User: The target is a DUF488 domain-containing protein from Bacillota, possibly just one domain of it: MLQIKRIYEQAEPADGRRILVDRLWPRGVRKEEAQVSEWMKEVAPGADLRKWFGHRPERFAEFAGRYEEELKVGQAKVQLERLKAYLESGPLTLVYAARDEEHNHAWVLMRVLERSLSR

The starting nanobody is: QVQLQESGGGLVQAGGSLRLSCAASGNLYRIFNTGWYRQAPGKERELVAGIFSSGYTQYADSVKGRFTISRDNAKNTVYLQMNSLKPEDTAVYYCAVNAYPRPGSNKVKDYWGQGTQVTVSS

Structure prediction before any mutation:
Amino acid sequence: MLQIKRIYEQAEPADGRRILVDRLWPRGVRKEEAQVSEWMKEVAPGADLRKWFGHRPERFAEFAGRYEEELKVGQAKVQLERLKAYLESGPLTLVYAARDEEHNHAWVLMRVLERSLSR
Amino acid sequence: QVQLQESGGGLVQAGGSLRLSCAASGNLYRIFNTGWYRQAPGKERELVAGIFSSGYTQYADSVKGRFTISRDNAKNTVYLQMNSLKPEDTAVYYCAVNAYPRPGSNKVKDYWGQGTQVTVSS
Repeated sequence: MLQIKRIYEQAEPADGRRILVDRLWPRGVRKEEAQVSEWMKEVAPGADLRKWFGHRPERFAEFAGRYEEELKVGQAKVQLERLKAYLESGPLTLVYAARDEEHNHAWVLMRVLERSLSR
Repeated sequence: QVQLQESGGGLVQAGGSLRLSCAASGNLYRIFNTGWYRQAPGKERELVAGIFSSGYTQYADSVKGRFTISRDNAKNTVYLQMNSLKPEDTAVYYCAVNAYPRPGSNKVKDYWGQGTQVTVSS
């Protein structure tokens, strides 16, 4: 099973591995209380792309395409392959802080990860 | 309102077979993935098998080669064929669905059935 969840939502045992996929640690969350299995900041969008996007919904389609390209190379790709291995071993929850649950990088990452499983 | 209805549980002797069904009904736009979890007394709920909309399947190591998950999209129903059952397979089996509840929304929600008891006697 694969899902995305805001870090501010209640963690559940069925979440499985809870991987934080933000570049920056979420505001107002203590590390000892986060119930995060791993902070995988290298899979997050690059700083320039994140700043350009600025949580602007009208930019989301282009943001998604550019983030998908980042996931094809470098450290982002290495971490994506690690996420795939985690998913193959059990439930995986991608955790994020963004308020916009409709237009965020965790959703893009989930879609990319899902597509990679159909090889 | 989304409802998941499990069926097919029961009592069976070791080495026997059962087929569980999970039928989804209600206001679902698109199912992302479906899974079977189980919970034995005193244990945490664990994933047994899952199936994605792409057709990709996953299995717990303890059931590989014995259990098969399959999907009938026309009926919005997912099956778990359980062969070569062992006493350690005894548990309540739960269906879980991650789905998009509305068109035009990227928000995915999880839904759970009420569970069906499987008991494997030696």

All structures and binding outcomes here come from computation, and none is a measurement.

Numbering each chain sequentially, the binder's V108 in CDR3 only grazes the target's M110. If we introduce V108P, should we expect the binder to improve?

Model: No, expect no meaningful change. Proline packs against M110, but the closer contact brings no predicted gain, perhaps because one small nonpolar side chain serves about as well as another here. The starting design remains the running best.

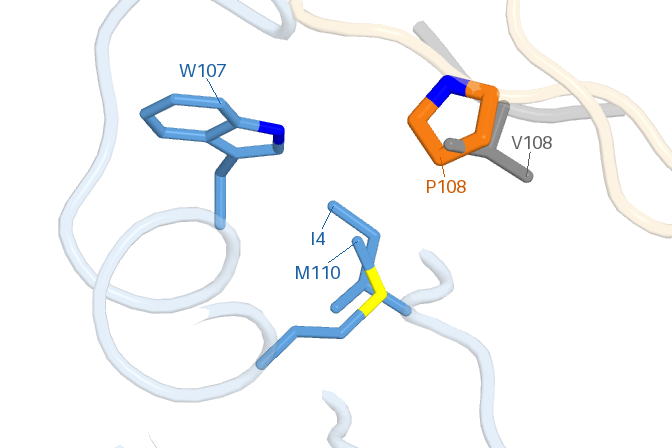
V108P beside the target's I4, W107 and M110, with the old side chain gray, the new one orange and target residues blue. The close-ups each come from a single predicted structure, whose polar contacts are dashed; the description keeps to bonds found in a majority of the models.

User: S54 in CDR2 brushes the target's S118. What happens to predicted affinity when S54H is introduced?

Model: It rises. Histidine forms a hydrogen bond to the backbone of the target's E114, a helix residue. The longer polar side chain probably spans a gap that serine cannot. S54H joins the running best.

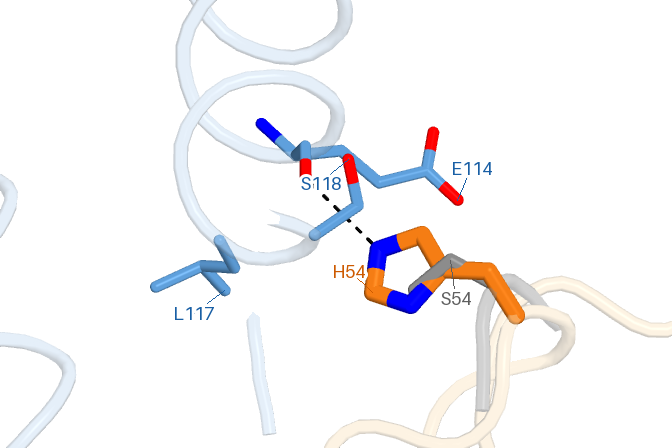
S54H with the target's E114, L117 and S118.

User: Y56, also in CDR2, rests against the target's L117. How does Y56R change predicted affinity?

Model: It probably lowers it sharply, and the variant has no reliable modelled placement on the target. An aromatic ring makes a good cover for leucine, and a flexible, charged arginine is likely a poor substitute. Y56 stays.

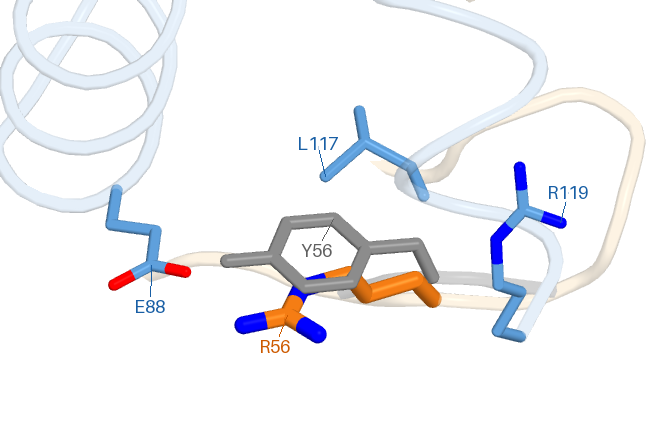
Y56R with the target's E88, L117 and R119.

User: F32 in CDR1 packs against the target's L2, M110 and E114. What is the net effect on predicted binding when the running best takes F32L?

Model: Essentially none. Leucine keeps only the M110 contact, while the binder's N98 gains a hydrogen bond to the backbone of the target's L2. That bond may offset the lost packing, or covering M110 may be most of this position's job. The running best keeps F32.

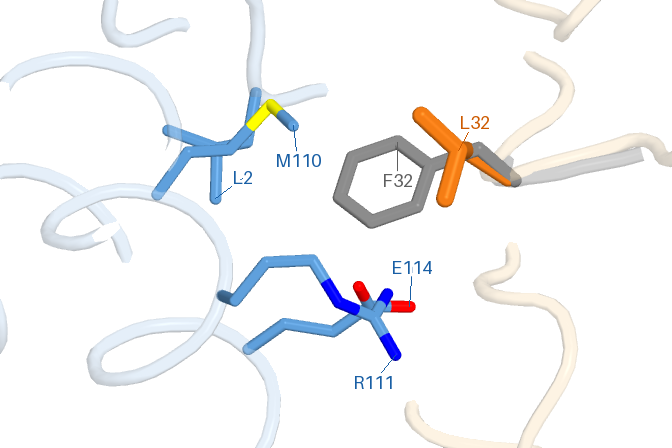
F32L with the target's L2, M110, R111 and E114.

User: The binder's H54 hydrogen bonds to the backbone of the target's E114. If we introduce H54N, should we expect an improvement?

Model: No, expect about the same binding. Asparagine bonds to the backbone of the target's L117 instead, and the binder's Q58 gains a bond to the backbone of the target's G90. This suggests that reaching the target's backbone with a polar group matters more than having a ring. H54 is retained.

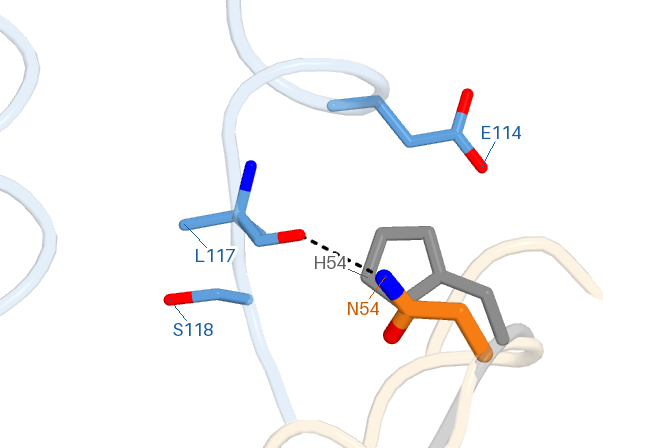
H54N with the target's E114, L117 and S118.

User: The binder's R102 in CDR3 makes only glancing contact with the target's E102. What happens to predicted affinity with R102S?

Model: It holds steady. Serine has no lasting contact with the target. Although arginine and glutamate carry opposite charges, this loose pairing apparently contributes little in the current design. The running best is unchanged.

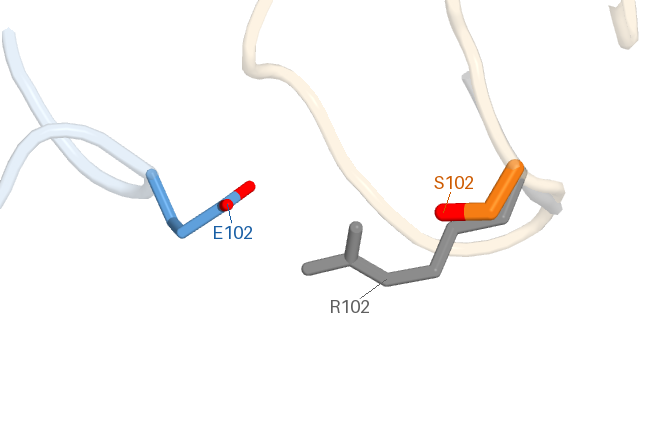
R102S with the target's E102.

User: How does R102K, replacing that same lightly touching arginine, change predicted affinity?

Model: It probably leaves it unchanged. Lysine makes no persistent contact either, and the binder's K107 loses its packing against the target's E101. Keeping the positive charge does about as well as removing it, so the position seems tolerant. R102 stays.

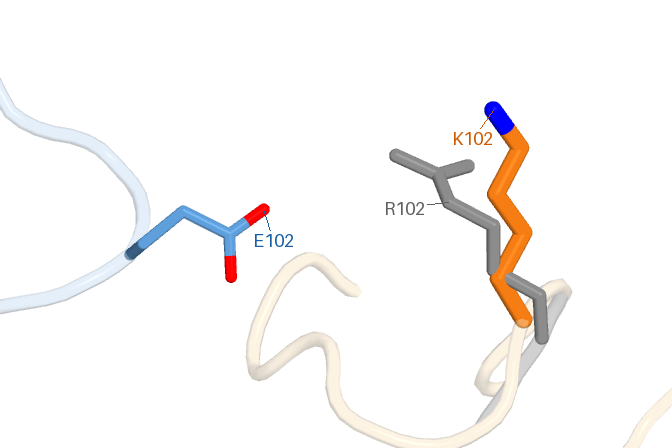
R102K with the target's E102.

User: G35 in CDR1 lies at the edge of contact with the target's M1. What is the net effect of G35L on predicted binding?

Model: A large net loss, with no dependable model of the complex. The target's M1 already sits against the binder's N33 and Y37, on either side of this position. Glycine probably leaves room for the methionine, and leucine would fill it. The edit is dropped.

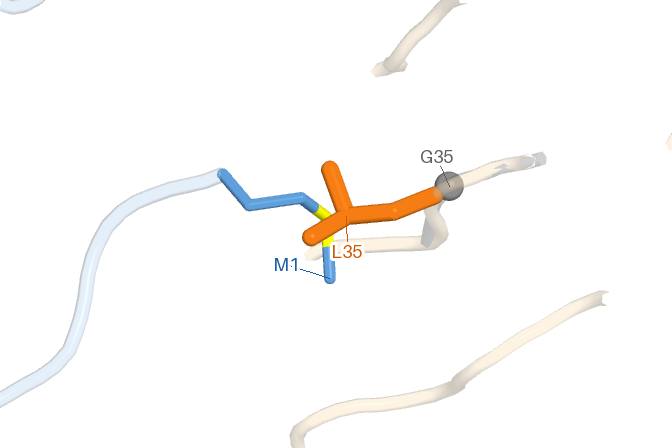
G35L laid onto the earlier design's pose, with the target's M1.

User: Next door, the binder's T34 also just skims the target's M1. If we introduce T34E, should we expect the binder to improve?

Model: Yes, an improvement is expected. Glutamate touches M1 just as lightly, so the contacts don't explain the gain. An indirect effect on the shape of CDR1 is possible, but that is a guess. The running best now carries S54H and T34E.

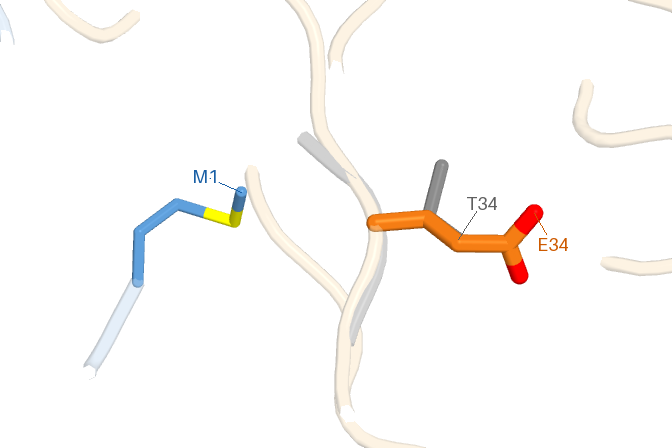
T34E with the target's M1.

User: G55 in CDR2 has a faint contact with the target's R119. What happens to predicted affinity when G55R is introduced?

Model: It falls steeply, and no convincing bound arrangement emerges. The edit would put a bulky positive side chain near a target arginine. Glycine may also permit a bend in CDR2 that other residues resist, and this variant cannot separate those explanations. G55 is kept.

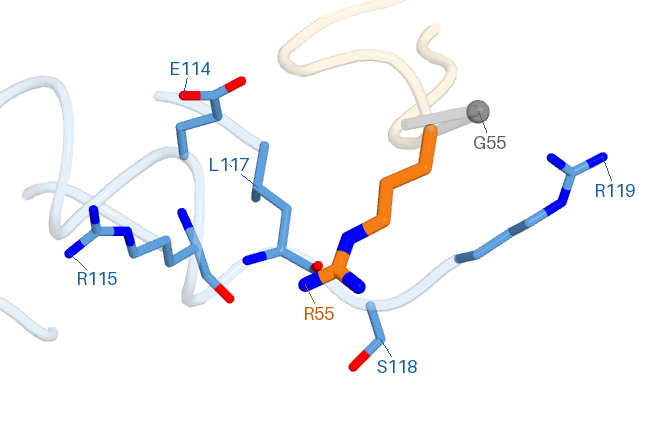
G55R laid onto the earlier design's pose, with the target's E114, R115, L117, S118 and R119.

User: In the running best, H54 bonds to the backbone of the target's E114 and also packs against its L117. How does H54S change predicted affinity?

Model: It probably lowers it. Serine merely brushes the target's S118, and the binder's L47 loses its packing on the target's M1. Histidine thus still appears useful with T34E present. Serine seems too short to reach the backbone that histidine and asparagine both find. H54 stays.

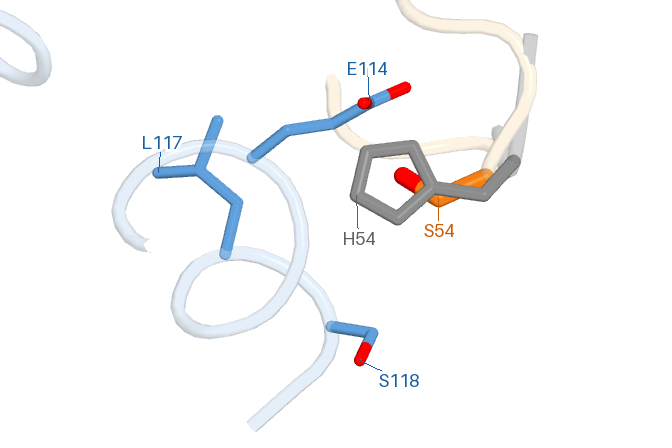
H54S with the target's E114, L117 and S118.

User: S53 in CDR2 hydrogen bonds to the target's E114 in the starting design, but hardly touches it now. What is the net effect of S53V on predicted binding?

Model: A heavy net loss, leaving the variant without a trustworthy docked position. So light a contact hardly accounts for that. Valine is nonpolar and branches close to the backbone, so it may distort the loop or sit badly beside the glutamate. The running best keeps S53.

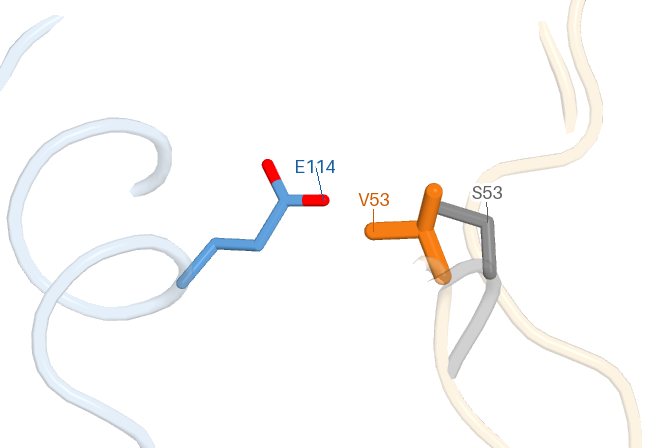
S53V laid onto the earlier design's pose, with the target's E114.

User: N33 in CDR1 packs against the target's M1 and hydrogen bonds to the backbone of its L2. If we introduce N33Y, should we expect an improvement?

Model: No, expect a severe decline, with no settled placement on the target. Asparagine's compact amide suits the backbone of the target's first strand. Tyrosine likely forfeits that bond and crowds M1 with its ring. N33 is retained.

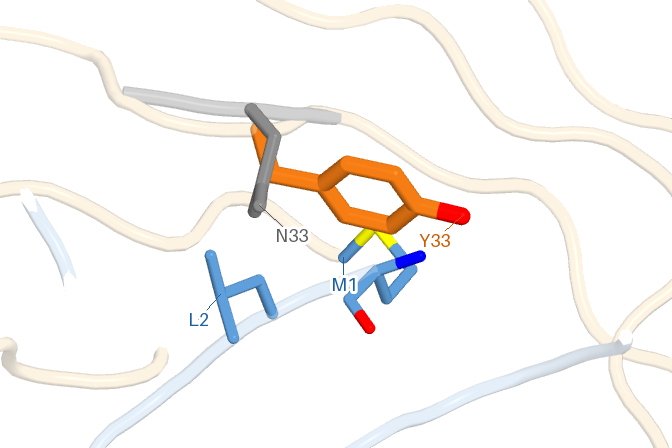
N33Y laid onto the earlier design's pose, with the target's M1 and L2.

User: K107 in CDR3 packs against the target's E101 and forms a salt bridge with it, while its backbone hydrogen bonds to the target's E102. What happens to predicted affinity with K107N?

Model: It falls a long way. Asparagine only grazes the two glutamates, and the salt bridge, packing and backbone bond are all gone. Lysine's length and positive charge probably anchor CDR3 on this acidic loop, and a short, neutral side chain offers neither. K107 stays.

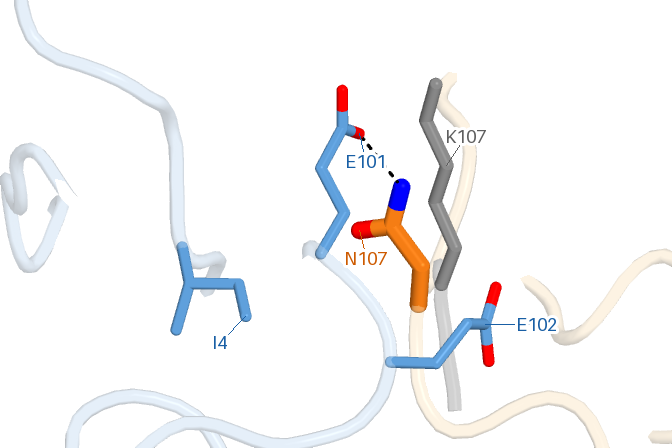
K107N with the target's I4, E101 and E102.

User: The binder's D110 in CDR3 has no consistent contact with the target. How does D110R change predicted affinity?

Model: It probably raises it. Arginine lightly touches the target's M1, Q3 and A14. Elsewhere, the binder's A96 now packs against M1, and its R102 forms a salt bridge with the target's E102. The benefit may come from CDR3 settling differently, or from trading a negative charge for a positive one against a surface with several glutamates. D110R joins S54H and T34E in the running best.

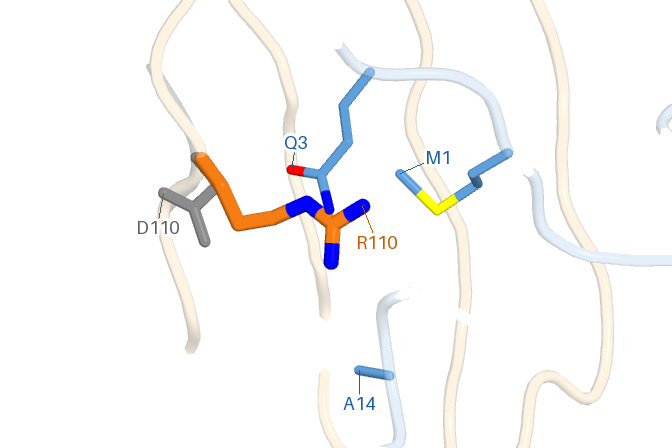
D110R with the target's M1, Q3 and A14.

User: Starting from that arginine and its light contacts with the target's M1, Q3 and A14, what is the net effect of R110I on predicted binding?

Model: A net loss. Isoleucine still skims M1 and Q3 but misses A14, and the binder's L47 and A96 both stop packing against M1. Since arginine outperforms both aspartate and isoleucine, its reach or positive charge probably matters, beyond simply removing an acid. R110 is kept.

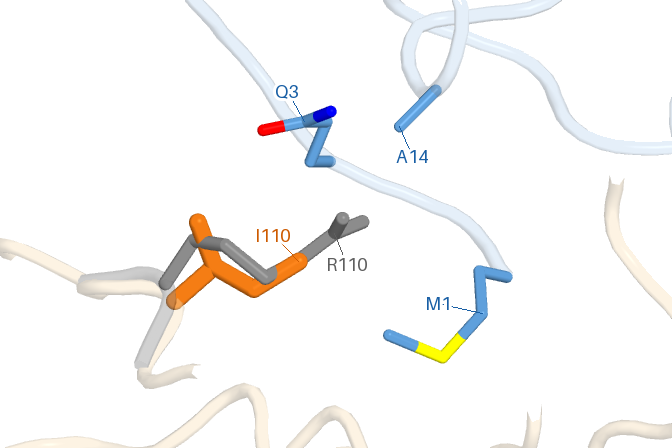
R110I with the target's M1, Q3 and A14.

User: The binder's S53 still only grazes the target's E114. If we introduce S53N, should we expect the binder to improve?

Model: No, expect no meaningful change. Asparagine makes no stable target contact, so a direct bond from this position seems dispensable. Its being tolerated where valine is not suggests that polarity or loop shape counts for more than small size. S53 remains.

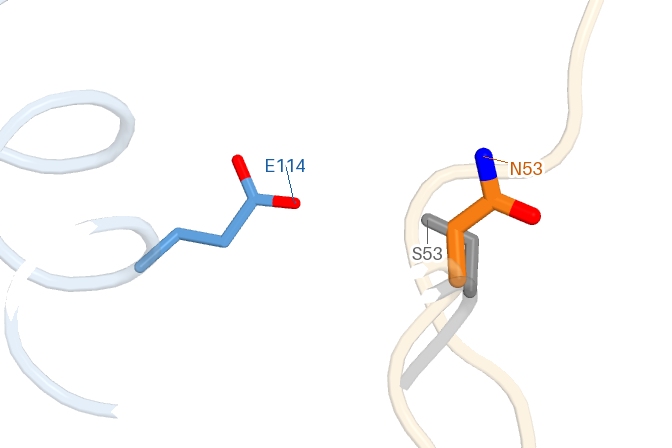
S53N with the target's E114.

User: S105 in CDR3 hydrogen bonds to the target's E102. What happens to predicted affinity when S105I is introduced?

Model: It falls. Isoleucine packs against E102 but cannot replace the hydroxyl's bond, and contacts shift across CDR3. The binder's K107 and R110 gain salt bridges to the target's E9 and E12 respectively, and the binder's V108 packs on the target's Q3. Meanwhile, the target's E102 loses its salt bridge with the binder's R102 and its bond from the binder's N106 backbone, and the binder's A96 leaves the target's M1. The network around E102 seems worth more than the new contacts, so S105 stays.

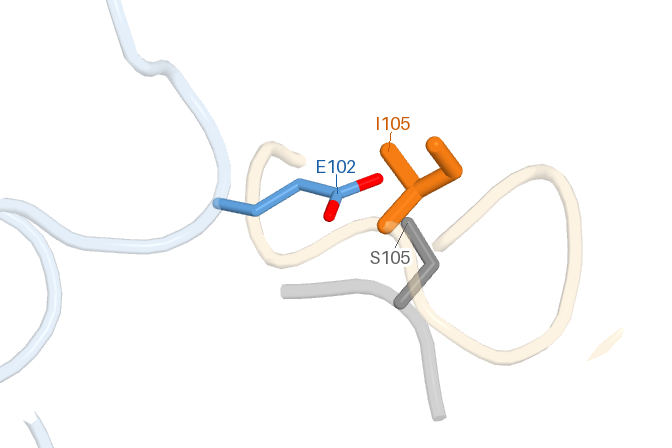
S105I with the target's E102.

User: Which design comes out best overall?

Model: The one carrying T34E, S54H and D110R. It is predicted to bind far better than the starting design, and its interface is modelled with confidence.

Its sequence is: QVQLQESGGGLVQAGGSLRLSCAASGNLYRIFNEGWYRQAPGKERELVAGIFSHGYTQYADSVKGRFTISRDNAKNTVYLQMNSLKPEDTAVYYCAVNAYPRPGSNKVKRYWGQGTQVTVSS

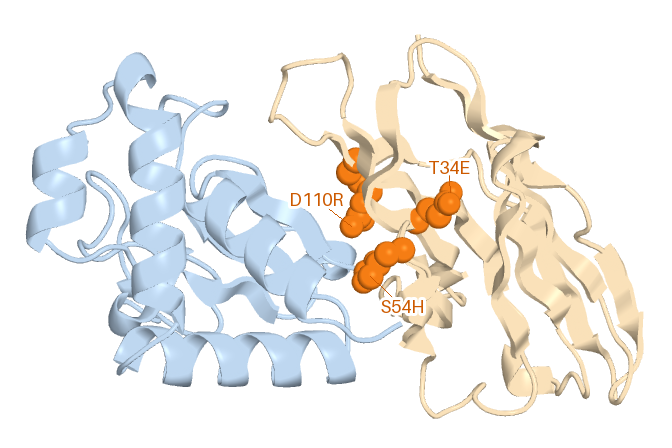
The whole final complex, with the target pale blue, the binder pale orange and side chains that differ from the start as orange spheres.

User: What does this target want from a binder?

Model: The predictions favor a close fit around the target's N-terminal M1 and L2. The binder's N33, Y37, L47 and A96 pack against M1, while its N33, Q58 and N98 bond to the backbone of this segment. Keep the compact amide at binder position 33 and glycine at 35, since bulky replacements are predicted to be very costly.

Around the target's M110, E114 and L117, the predictions favor hydrophobic cover from the binder's F32, F52 and Y56, though leucine also serves at 32 and F52 is untested. Binder position 54 does best with a polar side chain that reaches the target's backbone, either histidine or asparagine, and 53 accepts serine or asparagine. Avoid valine at 53 and arginine at 55 or 56.

At the target's acidic E101 and E102, they favor the binder's long, positive K107 and the hydroxyl of its S105, with its Y100 and N106 also engaging the target's W107. Avoid a short, neutral residue at binder position 107 or a greasy one at 105. Binder positions 102 and 108 look tolerant, at least before D110R is added.

Finally, the predictions favor glutamate at binder position 34 and arginine at 110, although both only graze the target and may act indirectly.